The target was an IclR family transcriptional regulator from Actinomycetes.

Target sequence: MKDEARSEKGSNLIGVERTARILSAVADAENGNLTEIARRTSLNEATVLRYLNSLAALGYVERFNTAQYRLGWEIFRLGQRAFSGQVPADAVLPTMERLMLEFNETVNFAANKERSVVILEVVEGRRAVTKLSNVGQSDPWHASALGKALMATMPDSVWRDIVASSGLPELTPHTITTMKKMAAEITEVRQRGFAVDREEAAEELTCVAAAVPVTGGGPSRYALSISFLTHRLTPERLEHAGAQVIAGAAEIAKKLP

Starting nanobody, numbered sequentially along the chain, as is the target: QVQLVETGGGLVQAGGSLRLSCAASGRSISDFIIAWFRQAPGTEREFVALIWRKGSTKYADSVKGRFVISRDNDKNMAYLQMNSLKSEDTAIYYCGAKGNRIYYNPDEADRYDYWGQGTQVTVSS

Co-folded model of the target and the binder:
């Protein structure tokens, strides 16, 4: 009781922290290989194997070959419950499908959830090569159009605090990596009404996004984006996409509770 | 799906130079961000240099101005020219290749999909 609660802020049991890291590594490992999972977690293989065996017994991972693992059905079940009731699909999917059909590019709907930009819905373009987006994926605040669109609706102190916390890692040669340039970018997003990620999160991808307006004003919870391969995008198409993503965000705003 | 082989390591005096080569086969190097990492005993792989697909480069502060990364897509090769070598540059040097997976910091080793076997560089005083 004399222990400082602040010095134990966010304290997790080592076993819980390791379990979370191992589950993430299983999700990310290309072949589910034990050696790769151990490398990703910086744990020795014996330790990782003990966790994987326990997780497999509980249904959280599935051993499908010797020393190869994938996420188990319990993860699917929990994910379904965690996702349930976030945003009604009928409020967003019609607008997203209309935009996808018009542009034939991937459309994303995201939320500011616990200070992360989390993808909630994806409507993929029908082209052979397109952006890979997954529900539950977290986008970078400073380098994604979705992140910039959300930050543009916030007071300056709020988005500056988000960026101070999340950082400005150089993801591509085009990523904004200084606070001065980020502030200029946010000003431009506010003036333009939509955000643009010009190969800032990944080479060859250019995205546009607009925040979903909030009744009475204030920071947005949600944003809508269209993701293009840069070579398929002209300045005229970019401006049209910006106008359409603004309109789509406004449509969604009218349908949200 | 792409195999990487490093060559050019060896023993060199402090202040000397070495040129490391990374030969790729199976797929074109033009599909990848190429990086050099190094690992001394008892440490994690440390970022050294990377070159993006269109030729832009980034260097760790500890090697900036001394090392030069380059690529030759026609020969399916990447290189690390190491000048003014110091004893603390002693390590196994690895060539890594990263596809166009978005939202990952390219100077983090766990974001690279393919690796060579490594080549030892030893800098004697």

Every structure and outcome here was computed, so the effects are plausible predictions that no experiment has checked.

We began with Trp52Phe and Asp110Asn. The binder's Trp52, in CDR2, lay against the target's Glu170, Leu171, Thr172, Pro173 and Glu203, while Asp110, in CDR3, grazed the target's Arg40. Relative to the starting design, predicted affinity fell sharply, and the mutant had no reliable pose. Phenylalanine may have been too small to cover that surface, although the paired mutations left the blame uncertain.

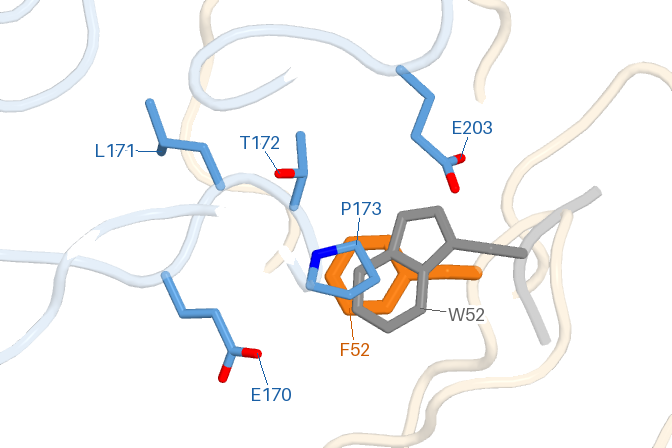
Trp52Phe beside the target's Glu170 to Pro173 and Glu203, with the old side chain gray, the new one orange and target residues blue. Throughout, dashed lines are the polar contacts of just the one model drawn; the discussion ignores those that don't recur across predictions.

Next came Lys54Tyr, at a CDR2 lysine that brushed the target's Glu199 and Glu203. The prediction was a much worse binder, which could not be placed with confidence. Even with little direct contact, a positive charge probably suited these acidic neighbors better than a neutral ring did.

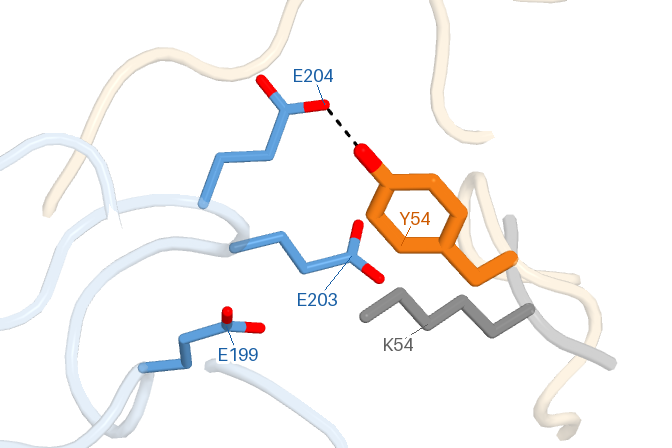
Lys54Tyr with the target's Glu199, Glu203 and Glu204.

Lys58Asn, Asn105Val and Asp110Gln came together. In CDR2, Lys58 just reached the target's Glu170; in CDR3, Asn105 rested on the target's Pro169, and Asp110 skimmed its Arg40. With these in place, the nanobody was expected to bind far less well, and no convincing complex emerged. Losing a positive charge near Glu170, or a polar group beside that loop, could each have contributed.

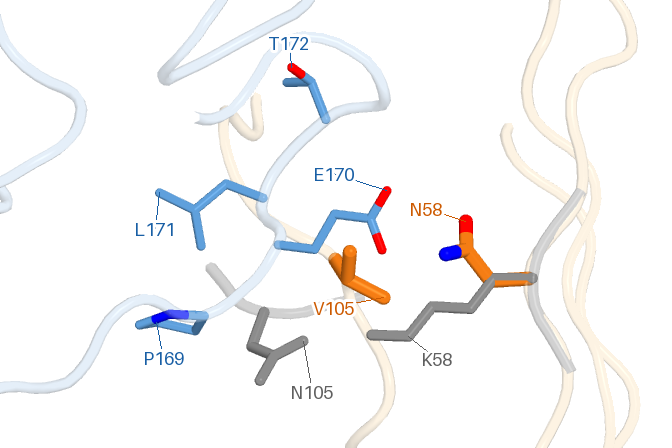
Asn105Val and Lys58Asn, laid onto the earlier pose, by the target's Pro169 to Thr172.

Ile33Ala shortened a CDR1 side chain at the fringe of the target's Glu203. Judged against the starting design, its modelled hold was looser, and its placement was uncertain. So faint a contact did not explain the loss.

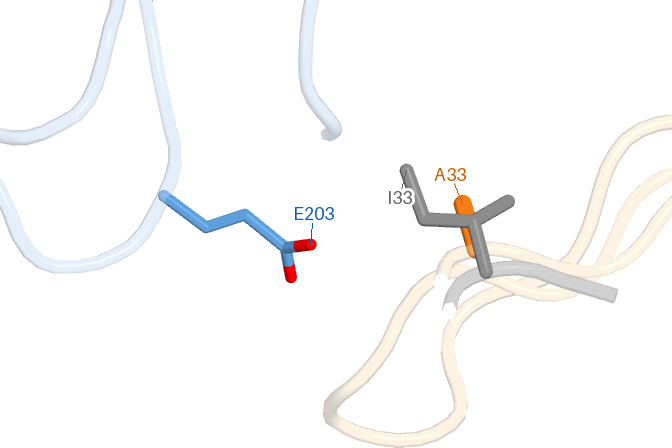
Ile33Ala near the target's Glu203.

Consider Ile102Arg, at a CDR3 position that had no lasting contact with the target. Predicted affinity rose, and this became the best design so far. The arginine found no steady partner either, and the binder's Tyr103 lost its hydrogen bond and packing with the target's Lys131. The contacts offered no explanation, though extra positive charge may have suited a largely acidic site.

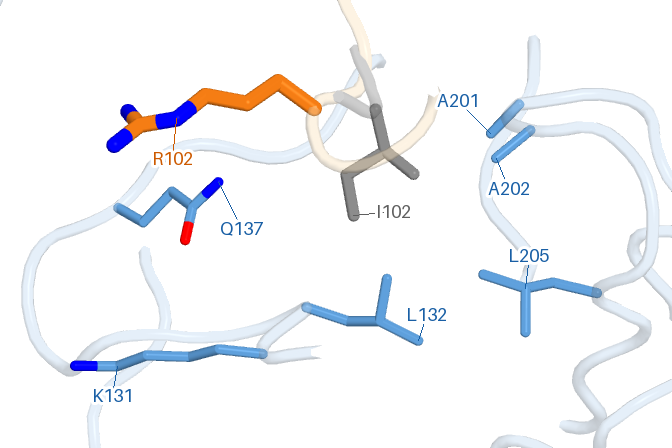
Ile102Arg with the target's Lys131, Leu132, Gln137, Ala201, Ala202 and Leu205.

On that background, Ile33Ala was paired with Arg53Lys. Ile33 still grazed the target's Glu203. Arg53, in CDR2, packed against Glu203, made a backbone hydrogen bond to it, and formed salt bridges with both Glu203 and Glu204. The computed result was essentially no change in binding, and neither mutation was kept.

Ala33 made no steady contact, while Lys53 preserved everything except the Glu203 salt bridge. The pose shifted: the binder's Asn100 gained a hydrogen bond to the target's Glu204, Arg101 and Arg102 reached its Leu132, and Asn105 left its Pro169. These gains and losses may have cancelled.

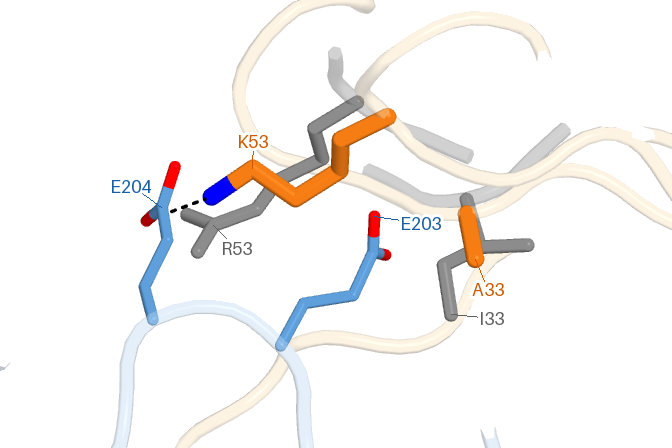
Arg53Lys and Ile33Ala beside the target's Glu203 and Glu204.

Another mutant combined Ile33Leu, Arg53Tyr and Asp110Arg. Ile33 and Arg53 faced the same glutamates, and Asp110 now made a backbone hydrogen bond to the target's Arg40. This nanobody was predicted to bind much worse, with no trustworthy pose. Tyrosine could not replace the salt bridges, and the new arginine might have repelled Arg40, but neither effect was isolated.

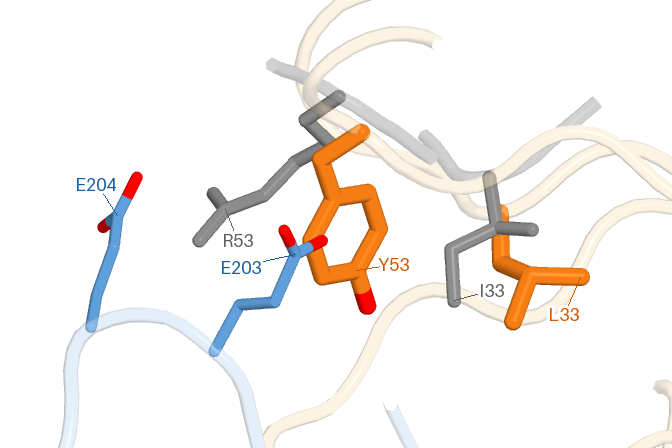
Arg53Tyr and Ile33Leu by the target's Glu203 and Glu204.

Pro106Tyr replaced a CDR3 proline that sat against the target's Leu171. Compared with the best design so far, the predicted hold was neither firmer nor looser, so the mutation was set aside. The tyrosine leaned on the target's Glu170 instead. The binder's Tyr103 moved from the target's Ala202 to Leu171, and Asn100 picked up Ala202, but Trp52 lost Leu171 and Arg53 lost its Glu203 salt bridge. It looked like an even trade.

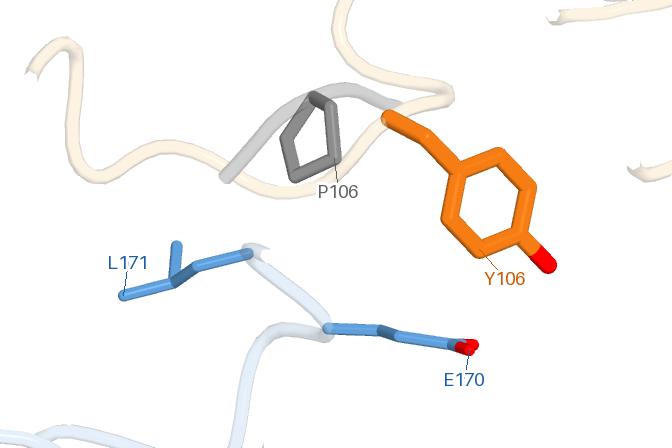
Pro106Tyr with the target's Glu170 and Leu171.

Now take Ile33Ala, Pro106Tyr and Asp110Asn together, at residues that respectively brushed the target's Glu203, rested on its Leu171 and made a backbone hydrogen bond to its Arg40. Modelled affinity went up, and all three mutations were carried forward.

Ala33 had no steady partner, Tyr106 again lay on Glu170, and Asn110 hydrogen-bonded to the backbone of Arg40. Much of the previous mutant's rearrangement recurred, and the binder's Lys54 now also packed against the target's Glu203 and Glu204. Since Pro106Tyr alone had been neutral, the gain presumably needed at least one of its companions. Removing a negative charge may have helped.

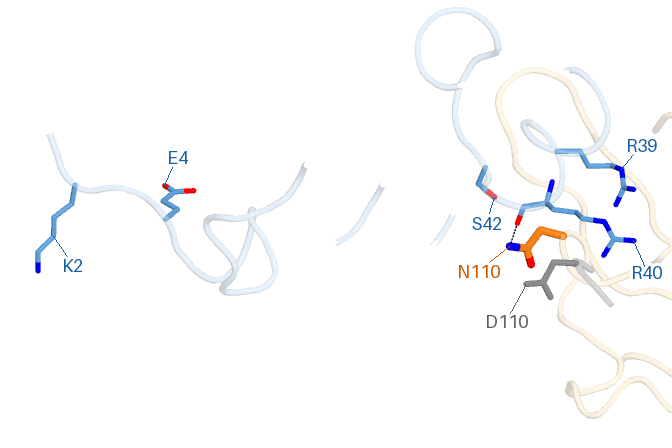
Asp110Asn near the target's Arg39, Arg40 and Ser42.

Arg53Lys then appeared with Lys98Gly. Arg53 had its packing and backbone hydrogen bond with the target's Glu203 and its salt bridge to Glu204, while Lys98, in CDR3, only just touched the target's Leu171. The forecast was a better binder, and it became the best design so far.

Lys53 kept the arginine's contacts, and Gly98 had no steady ones. The binder's Arg101 gained a hydrogen bond to the backbone of the target's Asp28, and framework Arg45 settled against the target's Arg39 despite their like charges. Meanwhile, Trp52 lost a hydrogen bond to the Leu171 backbone, and Lys54 let go of Glu203. Glycine may have allowed CDR3 to reseat itself, but neither mutation was tested alone.

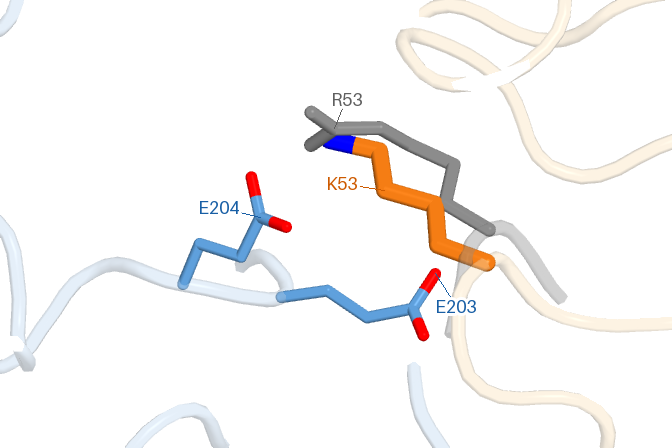
Arg53Lys beside the target's Glu203 and Glu204.

Tyr104Arg, Arg111Gln and Tyr114Ala all fell in CDR3. Tyr104 skimmed the target's Pro169 to Leu171, Arg111 hydrogen-bonded to the Leu171 backbone, and Tyr114 lay against the target's Glu30. With these mutations, expected binding was far poorer, and the pose was undetermined. Removing the aromatic rings and shortening a hydrogen-bond donor may have stripped support from the loop. The mutations went no further.

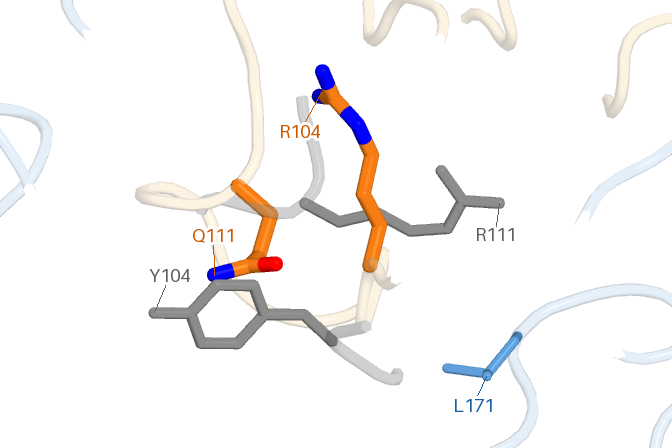
Tyr104Arg and Arg111Gln near the target's Leu171.

Tyr106Lys changed a residue that packed on the target's Glu170 and shared a backbone-to-backbone hydrogen bond with it. Against the best design so far, the computed hold was much looser, with no dependable placement. A nearby glutamate was apparently not enough to make lysine welcome. Both proline and tyrosine had served here, which suggested that a ring's packing mattered more than charge.

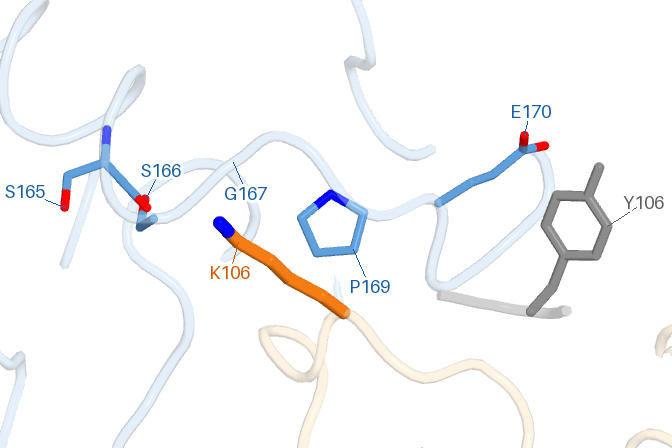
Tyr106Lys, laid onto the earlier pose, by the target's Ser165 to Gly167, Pro169 and Glu170.

Consider next Asn100Ile, Asn105Arg and Asn110Gln, all in CDR3. Asn100 had no steady contact. Asn105 rested on the target's Pro169 and hydrogen-bonded to its Glu170 backbone, and Asn110 met its Arg40 through packing and a backbone hydrogen bond. Predicted affinity dropped steeply.

In a shifted pose, Ile100 packed on the target's Glu204, Arg105 lay on Pro169 and Leu171 without the old hydrogen bond, and Gln110 scarcely reached Arg40. The binder's Glu44 and Tyr104 gained polar contacts with the target's Arg21 and Asp28, respectively, but Lys53 lost its grip on Glu203, and Arg101 lost its bond to Asp28. The larger side chains may have displaced a well-fitted set of hydrogen bonds.

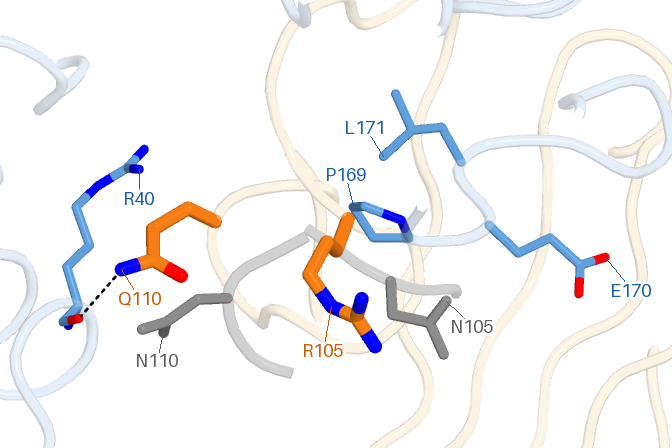
Asn105Arg and Asn110Gln with the target's Arg40 and Pro169 to Leu171.

Arg101Leu altered a CDR3 arginine that packed on the target's Asp28 and hydrogen-bonded to its backbone, while sitting close to the like-charged Arg40. The prediction was a far worse binder, lacking a credible pose. Leucine's side chain cannot donate a hydrogen bond, and that loss probably outweighed any relief from repulsion.

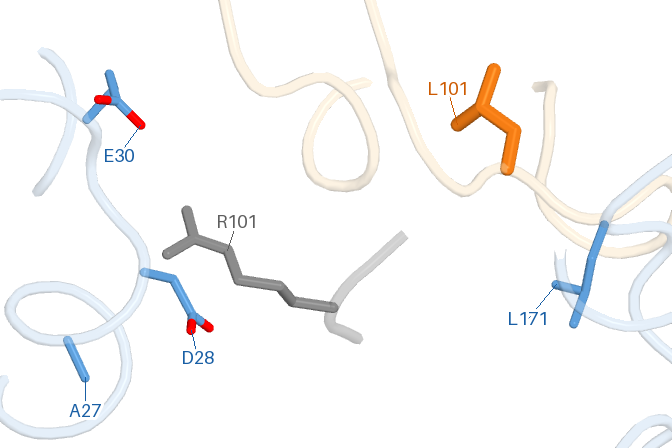
Arg101Leu, laid onto the earlier pose, near the target's Ala27, Asp28 and Glu30.

Ser56Ile enlarged a CDR2 residue that nestled against the target's Pro173. With it in place, the nanobody was expected to bind much more weakly, and the model could not settle on a complex. Although proline offers a nonpolar surface, there may have been no room for a branched side chain.

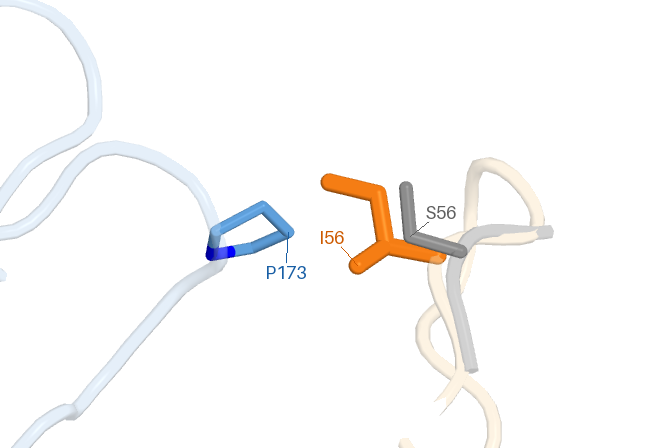
Ser56Ile, laid onto the earlier pose, beside the target's Pro173.

Tyr103Lys, Tyr106Ile and Asp113Ile again concerned CDR3. Tyr103 hydrogen-bonded to the target's Gln137 and Asp139 and packed on Asp139, Pro140 and Leu171. Tyr106 lay along the target's Glu170, and Asp113 formed a salt bridge with its Arg40. Measured against the best design so far, the predicted hold was far looser.

Lys103 merely grazed the target's Pro169, Ile106 kept only the backbone bond to Glu170, and Ile113 traded the salt bridge for packing on the target's Glu30. The binder's Trp52, Lys54 and Arg102 gained hydrogen bonds involving backbone atoms, but Arg102 lost a salt bridge to the target's Asp28, and packing on its Arg39 and Arg40 diminished. Any of the three mutations could have contributed.

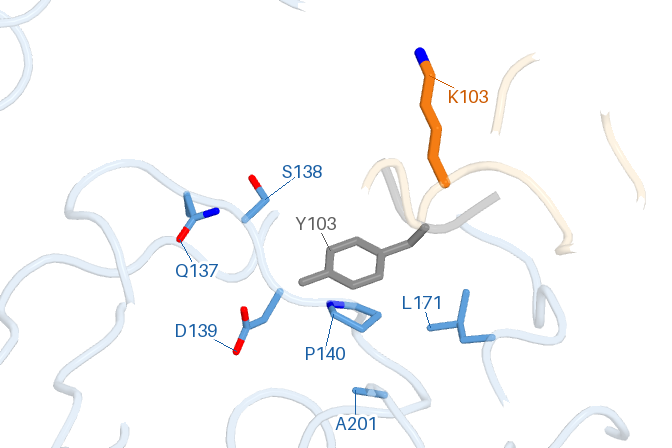
Tyr103Lys with the target's Gln137 to Pro140, Leu171 and Ala201.

Then take Trp52Met, where the tryptophan covered the target's Glu170, Thr172, Pro173 and Glu203. Relative to the best design so far, computed affinity was greatly lowered, and no pose was convincing. Together with the earlier phenylalanine mutant, this suggested that the site needed the broad, rigid indole ring, and that hydrophobicity alone would not do.

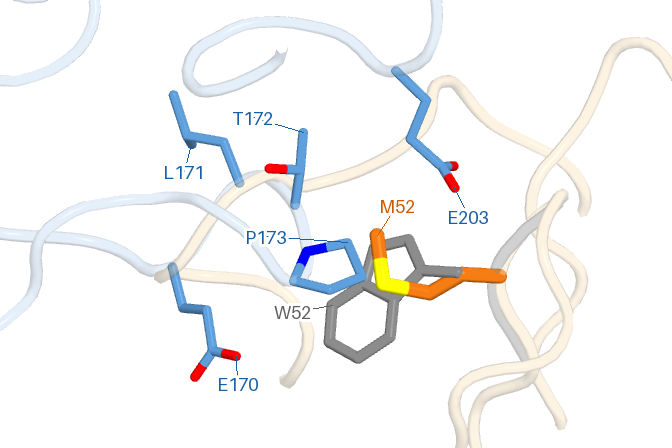
Trp52Met, laid onto the earlier pose, by the target's Glu170 to Pro173 and Glu203.

The best design overall carried Ile33Ala, Arg53Lys, Lys98Gly, Ile102Arg, Pro106Tyr and Asp110Asn. It was predicted to bind far better than the starting nanobody, with a confidently modelled interface.

Its sequence: QVQLVETGGGLVQAGGSLRLSCAASGRSISDFAIAWFRQAPGTEREFVALIWKKGSTKYADSVKGRFVISRDNDKNMAYLQMNSLKSEDTAIYYCGAGGNRRYYNYDEANRYDYWGQGTQVTVSS

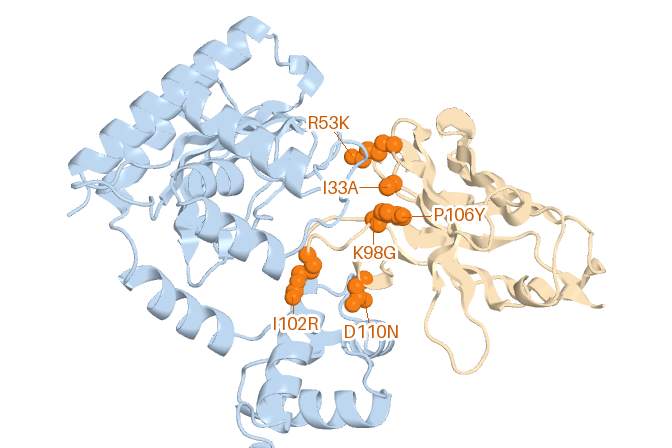
The final complex, with the target pale blue, the binder pale orange and side chains that differ from the start as orange spheres.

So what did this target want? Along its loop from Pro169 to Pro173, the predictions favored close-fitting binder residues: tryptophan at 52, a small serine at 56, and a tyrosine or proline ring at 106. Asn105 and Arg111 supplied hydrogen bonds to that loop's backbone, and Tyr103 linked it to the target's Gln137, Asp139 and Pro140, although these were only ever changed alongside other residues.

The predictions also favored positive charge facing the target's acidic residues: lysine or arginine at binder position 53 for Glu204, Lys54 for Glu199, Lys58 for Glu170, and Arg101 and Arg102 for Asp28. The target's Arg40 was met by the binder's Asn110 and Asp113, and its Glu30 by Tyr114. Small residues at binder positions 33 and 98 belonged to improved combinations, with no demonstrated benefit of their own.

The changes to avoid, on these predictions, were shrinking Trp52, adding branched bulk at 56, replacing the charge at 54 or 101 with a neutral, hydrophobic group, and giving up the ring at 106 for lysine. Positive charge was favored only where it also fit.